The binder covered a surface of the NIPSNAP family containing protein from Actinomycetes where helices met β-strands. The helices offered nonpolar and aromatic side chains among scattered glutamates, while the strands supplied arginines, an aspartate, a tyrosine and accessible backbone.

Target sequence, possibly a single domain: MFTVQPGRREEFDRISRESTIPMMRRWGIDVLSYGPALNDEDGYVLLRAFASEEERVSVQERFYASEEWTENYEKPVTELIADYRTAVLPLDAAPRERLSR

Starting nanobody (VHH): EVQLVESGGGLVQPGGSLTLSCAASGFIARLWAMAWYRQAPGKKRELVAGIDNNDDTKYMDSVKGRFTISRDNAKNSVYLQMNSLRAEDTAVYYCATQKRLFDFVRYEESEFGLWGQGTLVTVSS

Structure prediction before any mutation:
């Protein structure tokens, strides 16, 4: 869950849709859903799934340490974010399949 | 320019209190795990306290119940409230920020990439 800097959500959505989400998927991250929150003009959600906690850690370490992320996106993306919080939930196959639709 | 600047160090008697401040500039500290480390003369630098983006905190055992880490996002700052100070708490205290924006945090020194210059705390009668 992100809170985007005031007035910057459309820009954050564009960079997400055009660049960072496709990039995450190329790096093997299963992005289930992303987009602006309906009830919060600055809210933005990213939902990702991993096969295990071990995979969540290892895939994210590779991605966020990559030159593609660090050299091109880390600064411009983080400058658009005011706050973010992360929750990690267990997810069985049935709920995951419905969210992926 | 990105930087961290510590302040609030000084000379204090055993049992006294100090508040250390870490002001961040050039980046949004709220997004990053932040930590206080300390180094006494001739010792390794060691973790004192940490706070992550979810506001989950961690403390070394010897400071639990005496020290509190907190942040003030409006001032882009992190604090260490130190109570019931002891001679063993004498050290240079450093503020540090994690290298990478993971949705998890590791408090090994090698995982921190931006460091302040340090502020000296001396506990002496």

All structures and binding effects here were computed, so experiments might show something different. Residues are numbered sequentially along each chain, without an antibody scheme. Each mutant was made from the best design so far, the incumbent, and replaced it only by ranking higher.

## Leu31 to Asn

The Leu31 to Asn mutant was predicted to underperform the incumbent. In CDR1, leucine had rested against target Thr78, Ile81, Asp83 and Tyr84. Asparagine yielded no reliable pose, but its polar amide was probably a poor substitute on this partly nonpolar patch.

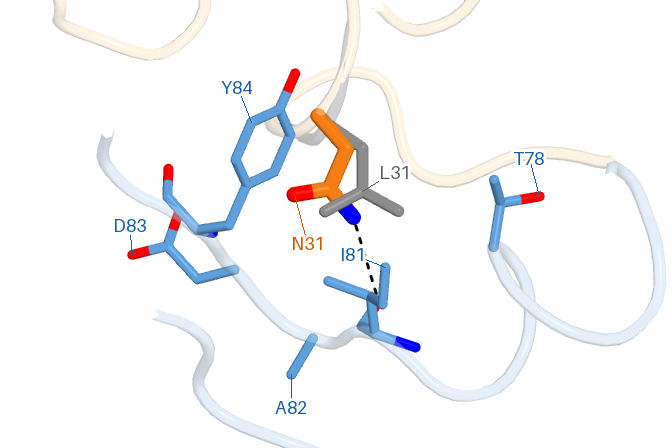
Leu31 to Asn near target Thr78, Ile81 and Tyr84, with the old side chain gray, the new one orange and target residues blue. The close-ups each come from a single predicted structure, whose polar contacts are dashed; only those that persist from model to model count as bonds in the text.

## Leu31 to Trp

The predicted binding outlook for Leu31 to Trp was neutral, so leucine stayed. Tryptophan kept the same neighbors, reached target Ala82 and formed a backbone hydrogen bond to target Tyr84. The pose shifted, adding contacts elsewhere but costing binder Asn54 its hydrogen bonds to target Arg85 and Thr86. Gains and losses may have cancelled.

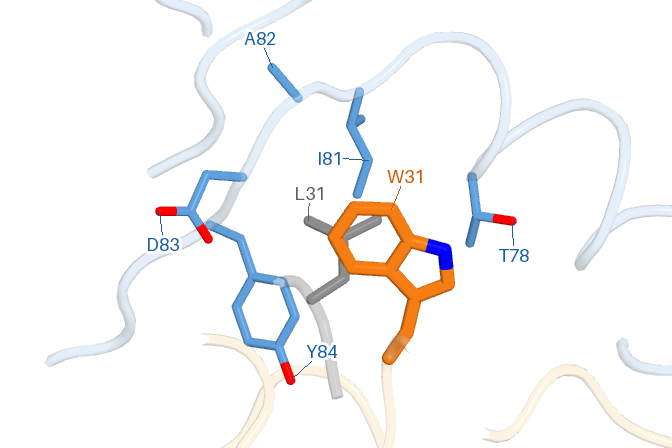
Leu31 to Trp beside target Thr78, Ile81, Ala82, Asp83 and Tyr84.

## Asn53 to Tyr

Modelled binding by the Asn53 to Tyr mutant trailed that of the incumbent. This CDR2 asparagine had lain against target Tyr84 and hydrogen-bonded to its backbone. Tyrosine may have been too bulky so near the strand, although the mutant could not be placed confidently enough to tell.

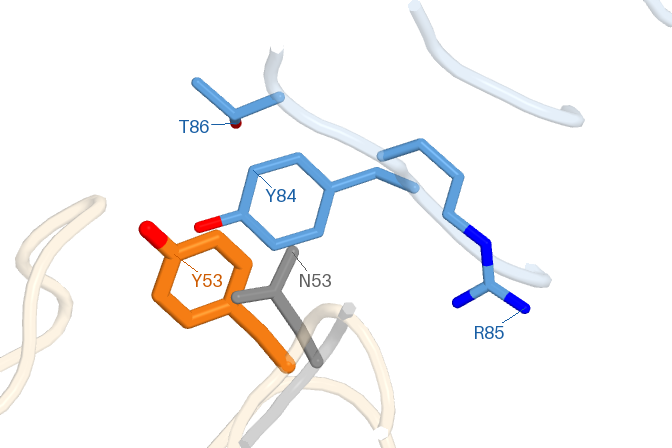
Asn53 to Tyr beside target Tyr84, Arg85 and Thr86.

## Leu101 to Phe

The Leu101 to Phe mutant was predicted to outperform the incumbent and took its place. In CDR3, leucine had touched only target Tyr84. Phenylalanine also reached target Tyr64, Trp69, Glu74 and Thr78, with a backbone hydrogen bond to Glu74. The larger ring probably filled this aromatic hollow better, outweighing losses that included the backbone hydrogen bond from binder Phe102 to target Tyr84.

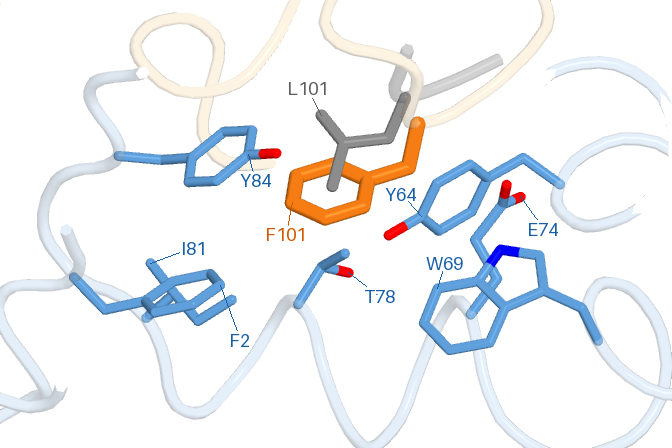
Leu101 to Phe among target Tyr64, Trp69, Glu74, Thr78 and Tyr84.

## Asp103 to Tyr

For Asp103 to Tyr, the computed binding outlook was negative. The CDR3 aspartate had formed salt bridges with target Arg48 and Arg56 and hydrogen bonds with target Tyr84 and Thr86. Tyrosine only grazed target Tyr64. A neutral ring presumably could not stand in for a compact carboxylate between positive charges.

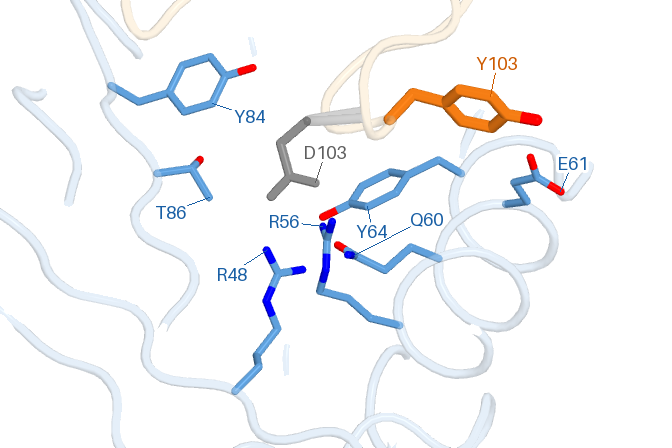
Asp103 to Tyr with target Arg48, Arg56, Tyr64, Tyr84 and Thr86.

## Leu31 to Phe

Predicted binding by the Leu31 to Phe mutant fell far behind that of the incumbent. Leucine had fitted against target Thr78, Ile81 and Asp83, whereas phenylalanine gave no dependable pose. Size alone did not explain this, since the larger tryptophan had been tolerated, albeit before binder Phe101 was present.

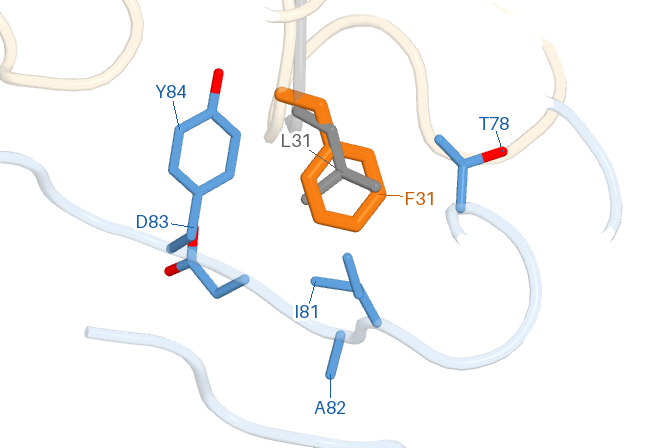
Leu31 to Phe near target Thr78, Ile81 and Asp83.

## Ile28 to His

The Ile28 to His mutant was predicted to match the incumbent and was not kept. Both side chains merely brushed target Gln5, Thr78, Glu79 and Ile81. This CDR1 position probably lay too near the rim for a change in polarity to matter.

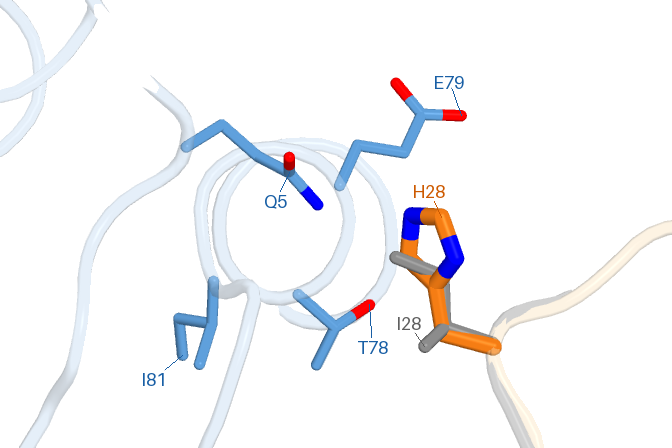
Ile28 to His near target Gln5, Thr78, Glu79 and Ile81.

## Asn53 to Phe

The modelled binding outlook for Asn53 to Phe was unfavorable. Phenylalanine still lay against target Tyr84 but could not hydrogen-bond to its backbone. CDR3 also lost packing against target Val57, Ala65 and Trp69, despite gains elsewhere. Together with the tyrosine result, this suggested that the site preferred a more compact polar group.

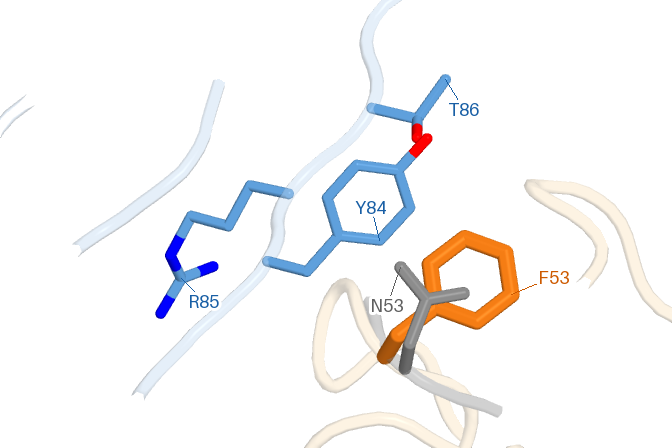
Asn53 to Phe beside target Tyr84, Arg85 and Thr86.

## Phe101 to Glu

Computed binding by the Phe101 to Glu mutant trailed the incumbent's by a wide margin. No trustworthy pose emerged. The mutation removed the ring that had nestled among target Tyr64, Trp69 and Tyr84, and would have put a negative charge near target Glu74. Both effects were probably costly.

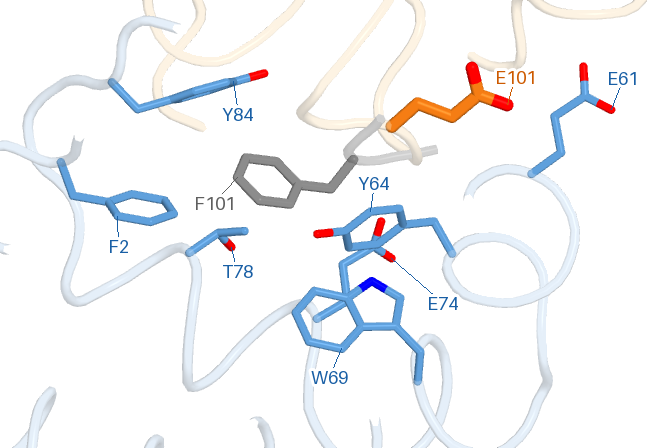
Phe101 to Glu among target Tyr64, Trp69, Glu74 and Tyr84.

## Phe102 to Ser

Against the incumbent, Phe102 to Ser was expected to underperform. The CDR3 ring had spread across target Val57, Gln60, Glu61 and Tyr64, while serine barely reached target Tyr64 and Tyr84. Neighboring binder Phe101 also lost touch with target Trp69. Serine seemed too small to cover this helix face.

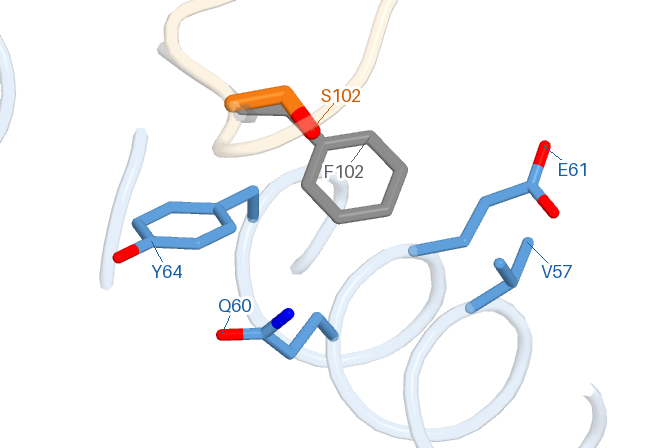
Phe102 to Ser facing target Val57, Gln60, Glu61 and Tyr64.

## Asp103 to Phe

The predicted binding outlook for Asp103 to Phe was strongly negative. Phenylalanine settled against target Arg48, Gln60, Tyr64 and Tyr84, but the aspartate's salt bridges and hydrogen bonds were gone. As with tyrosine, lost charge pairing was the likely cause. The contacts did not explain why the better-packed ring suffered the larger setback.

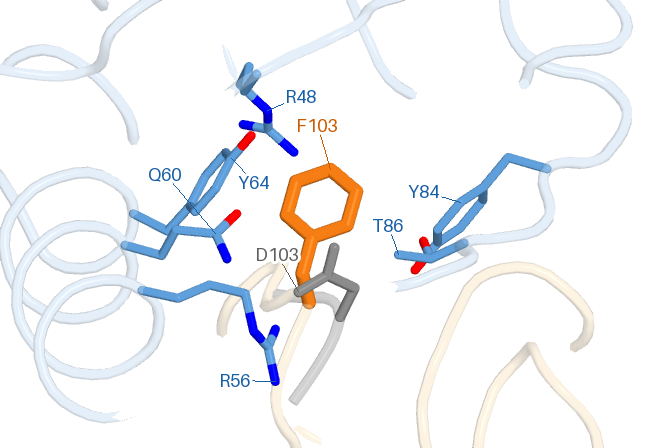
Asp103 to Phe with target Arg48, Arg56, Gln60, Tyr64 and Tyr84.

## Arg100 to Tyr

Modelled binding by the Arg100 to Tyr mutant surpassed that of the incumbent, and the mutation joined Phe101 in the design. Both CDR3 side chains contacted target Tyr64, Ala65 and Thr70, and binder Asp103 lost its salt bridge to target Arg48, so contacts alone did not explain the gain. A rigid, neutral ring may have suited this uncharged patch better than a flexible cation, which is costly to withdraw from water.

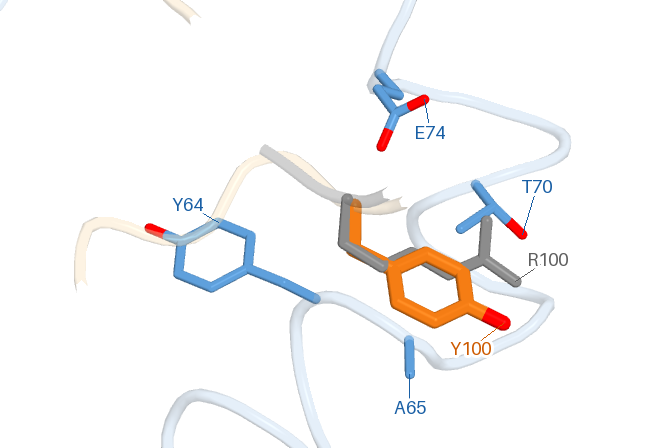
Arg100 to Tyr beside target Tyr64, Ala65 and Thr70.

## Phe104 to Tyr

The Phe104 to Tyr mutant matched the incumbent in the predictions, so phenylalanine remained. Either ring at this CDR3 position leaned on target Val57, and the added hydroxyl apparently found no useful partner.

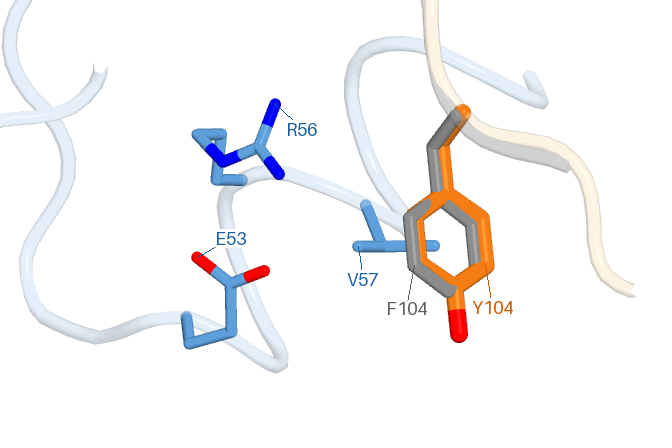
Phe104 to Tyr near target Glu53, Arg56 and Val57.

## Arg30 to Ile

For Arg30 to Ile, the computed binding outlook was sharply negative. The CDR1 arginine had formed a salt bridge with target Asp83, whereas isoleucine made no lasting contact. That bridge was probably worth more than any relief from repulsion by nearby target Arg85, which now lay close to binder Arg71 instead.

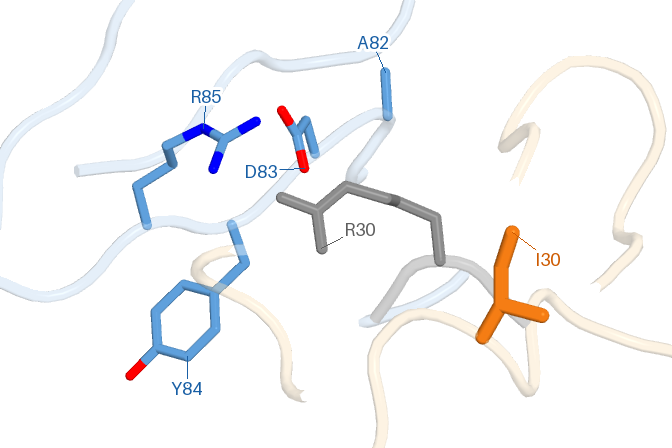
Arg30 to Ile near target Asp83 and Arg85.

## Phe102 to Ser, with Tyr100 present

Predicted binding by the Phe102 to Ser mutant lagged behind that of the Tyr100 incumbent. Serine made a backbone hydrogen bond to target Tyr84, and binder Asp103 regained its bridge to target Arg48. These polar gains apparently could not repay the ring's lost packing on target Val57, Gln60, Glu61 and Tyr64.

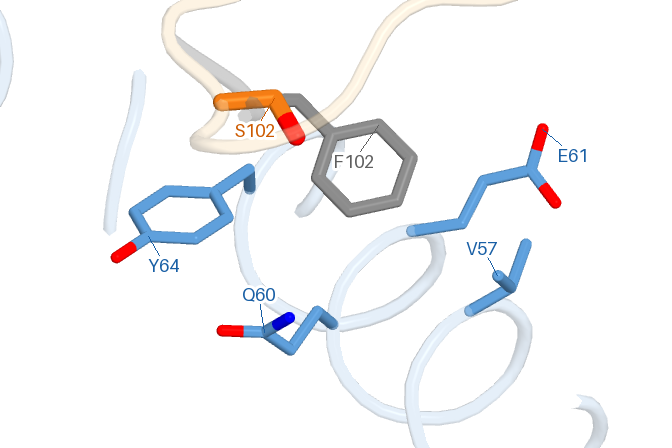
Phe102 to Ser alongside target Val57, Gln60, Glu61 and Tyr64.

## Tyr100 to Ala

The Tyr100 to Ala mutant was predicted to underperform the incumbent severely. Alanine kept none of the contacts with target Tyr64, Ala65 and Thr70. Binder Phe101 also parted from target Glu74, and binder Phe102 from target Val57. Neutrality was evidently not enough, and a large side chain may have both covered the patch and braced the loop.

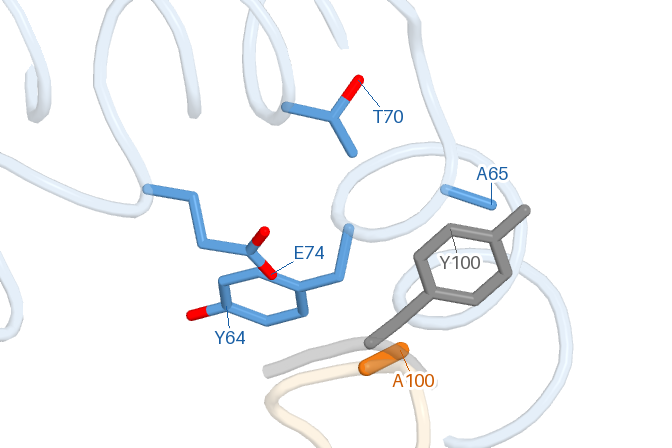
Tyr100 to Ala beside target Tyr64, Ala65, Thr70 and Glu74.

## Asn53 to His

The modelled binding outlook for Asn53 to His was positive, making this mutant the incumbent. Histidine gave up the hydrogen bond to the backbone of target Tyr84, but lay along target Tyr84, Arg85 and Thr86 and hydrogen-bonded to Thr86. Binder Asp103 gained bonds to target Arg48 and Gln60, while binder Phe101 lost contact with target Glu74. The small polar ring probably combined packing and hydrogen bonding where phenylalanine and tyrosine fitted less well.

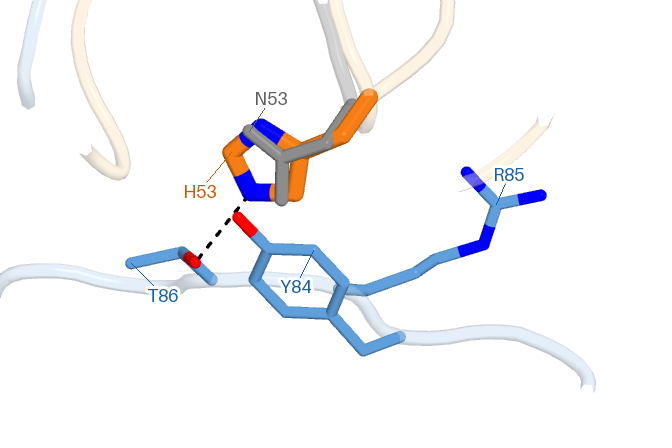
Asn53 to His beside target Tyr84, Arg85 and Thr86.

## Phe104 to Tyr, with His53 present

Computed binding by the Phe104 to Tyr mutant resembled that of the His53 incumbent, which was retained. Tyrosine stayed on target Val57 but left target Gln60. Binder Phe101 recovered target Glu74, and binder Asp103 traded hydrogen bonding with target Gln60 for target Thr86, with no evident net benefit.

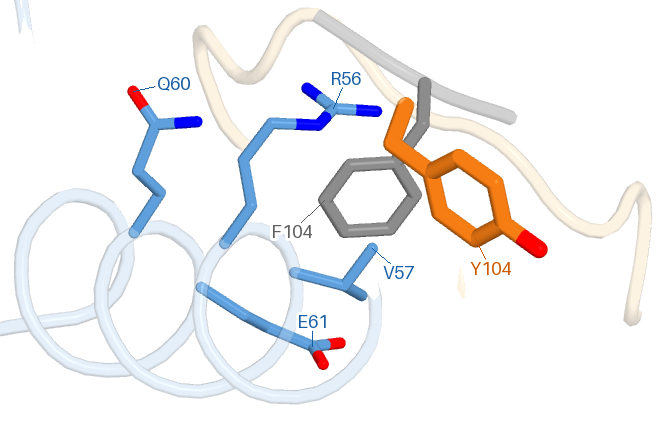
Phe104 to Tyr near target Arg56, Val57, Gln60 and Glu61.

## What the target wanted

The best design carried Asn53 to His, Arg100 to Tyr and Leu101 to Phe. It ranked far above the start in predicted binding, and its interface was modelled with moderate confidence.

Final sequence: EVQLVESGGGLVQPGGSLTLSCAASGFIARLWAMAWYRQAPGKKRELVAGIDHNDDTKYMDSVKGRFTISRDNAKNSVYLQMNSLRAEDTAVYYCATQKYFFDFVRYEESEFGLWGQGTLVTVSS

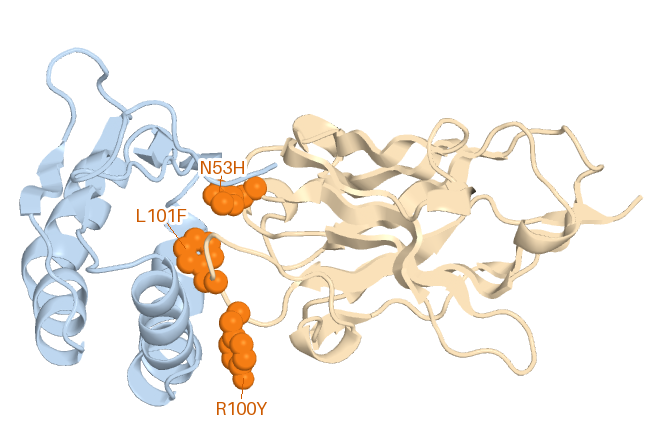
The final complex, with the target pale blue, the binder pale orange and binder His53, Tyr100 and Phe101 as orange spheres.

The predictions favored an aromatic run in CDR3 against the helices: Tyr100 over target Ala65 and Thr70, Phe101 among target Tyr64, Thr78 and Tyr84, and Phe102 along target Gln60, Glu61 and Tyr64. Around it they favored complementary charges, with binder Asp103 facing target Arg48 and Arg56, and binder Arg30 facing target Asp83. Binder position 53 did best with a compact hydrogen-bonding ring, and nothing tried at position 31 improved on leucine.

In the binder, histidine at 28, tryptophan at 31 and tyrosine at 104 were tolerated without predicted gain. The changes to avoid were small side chains at 100 or 102, an acid at 101, six-membered rings at 53, asparagine or phenylalanine at 31, and hydrophobic replacements for the charges at 30 and 103.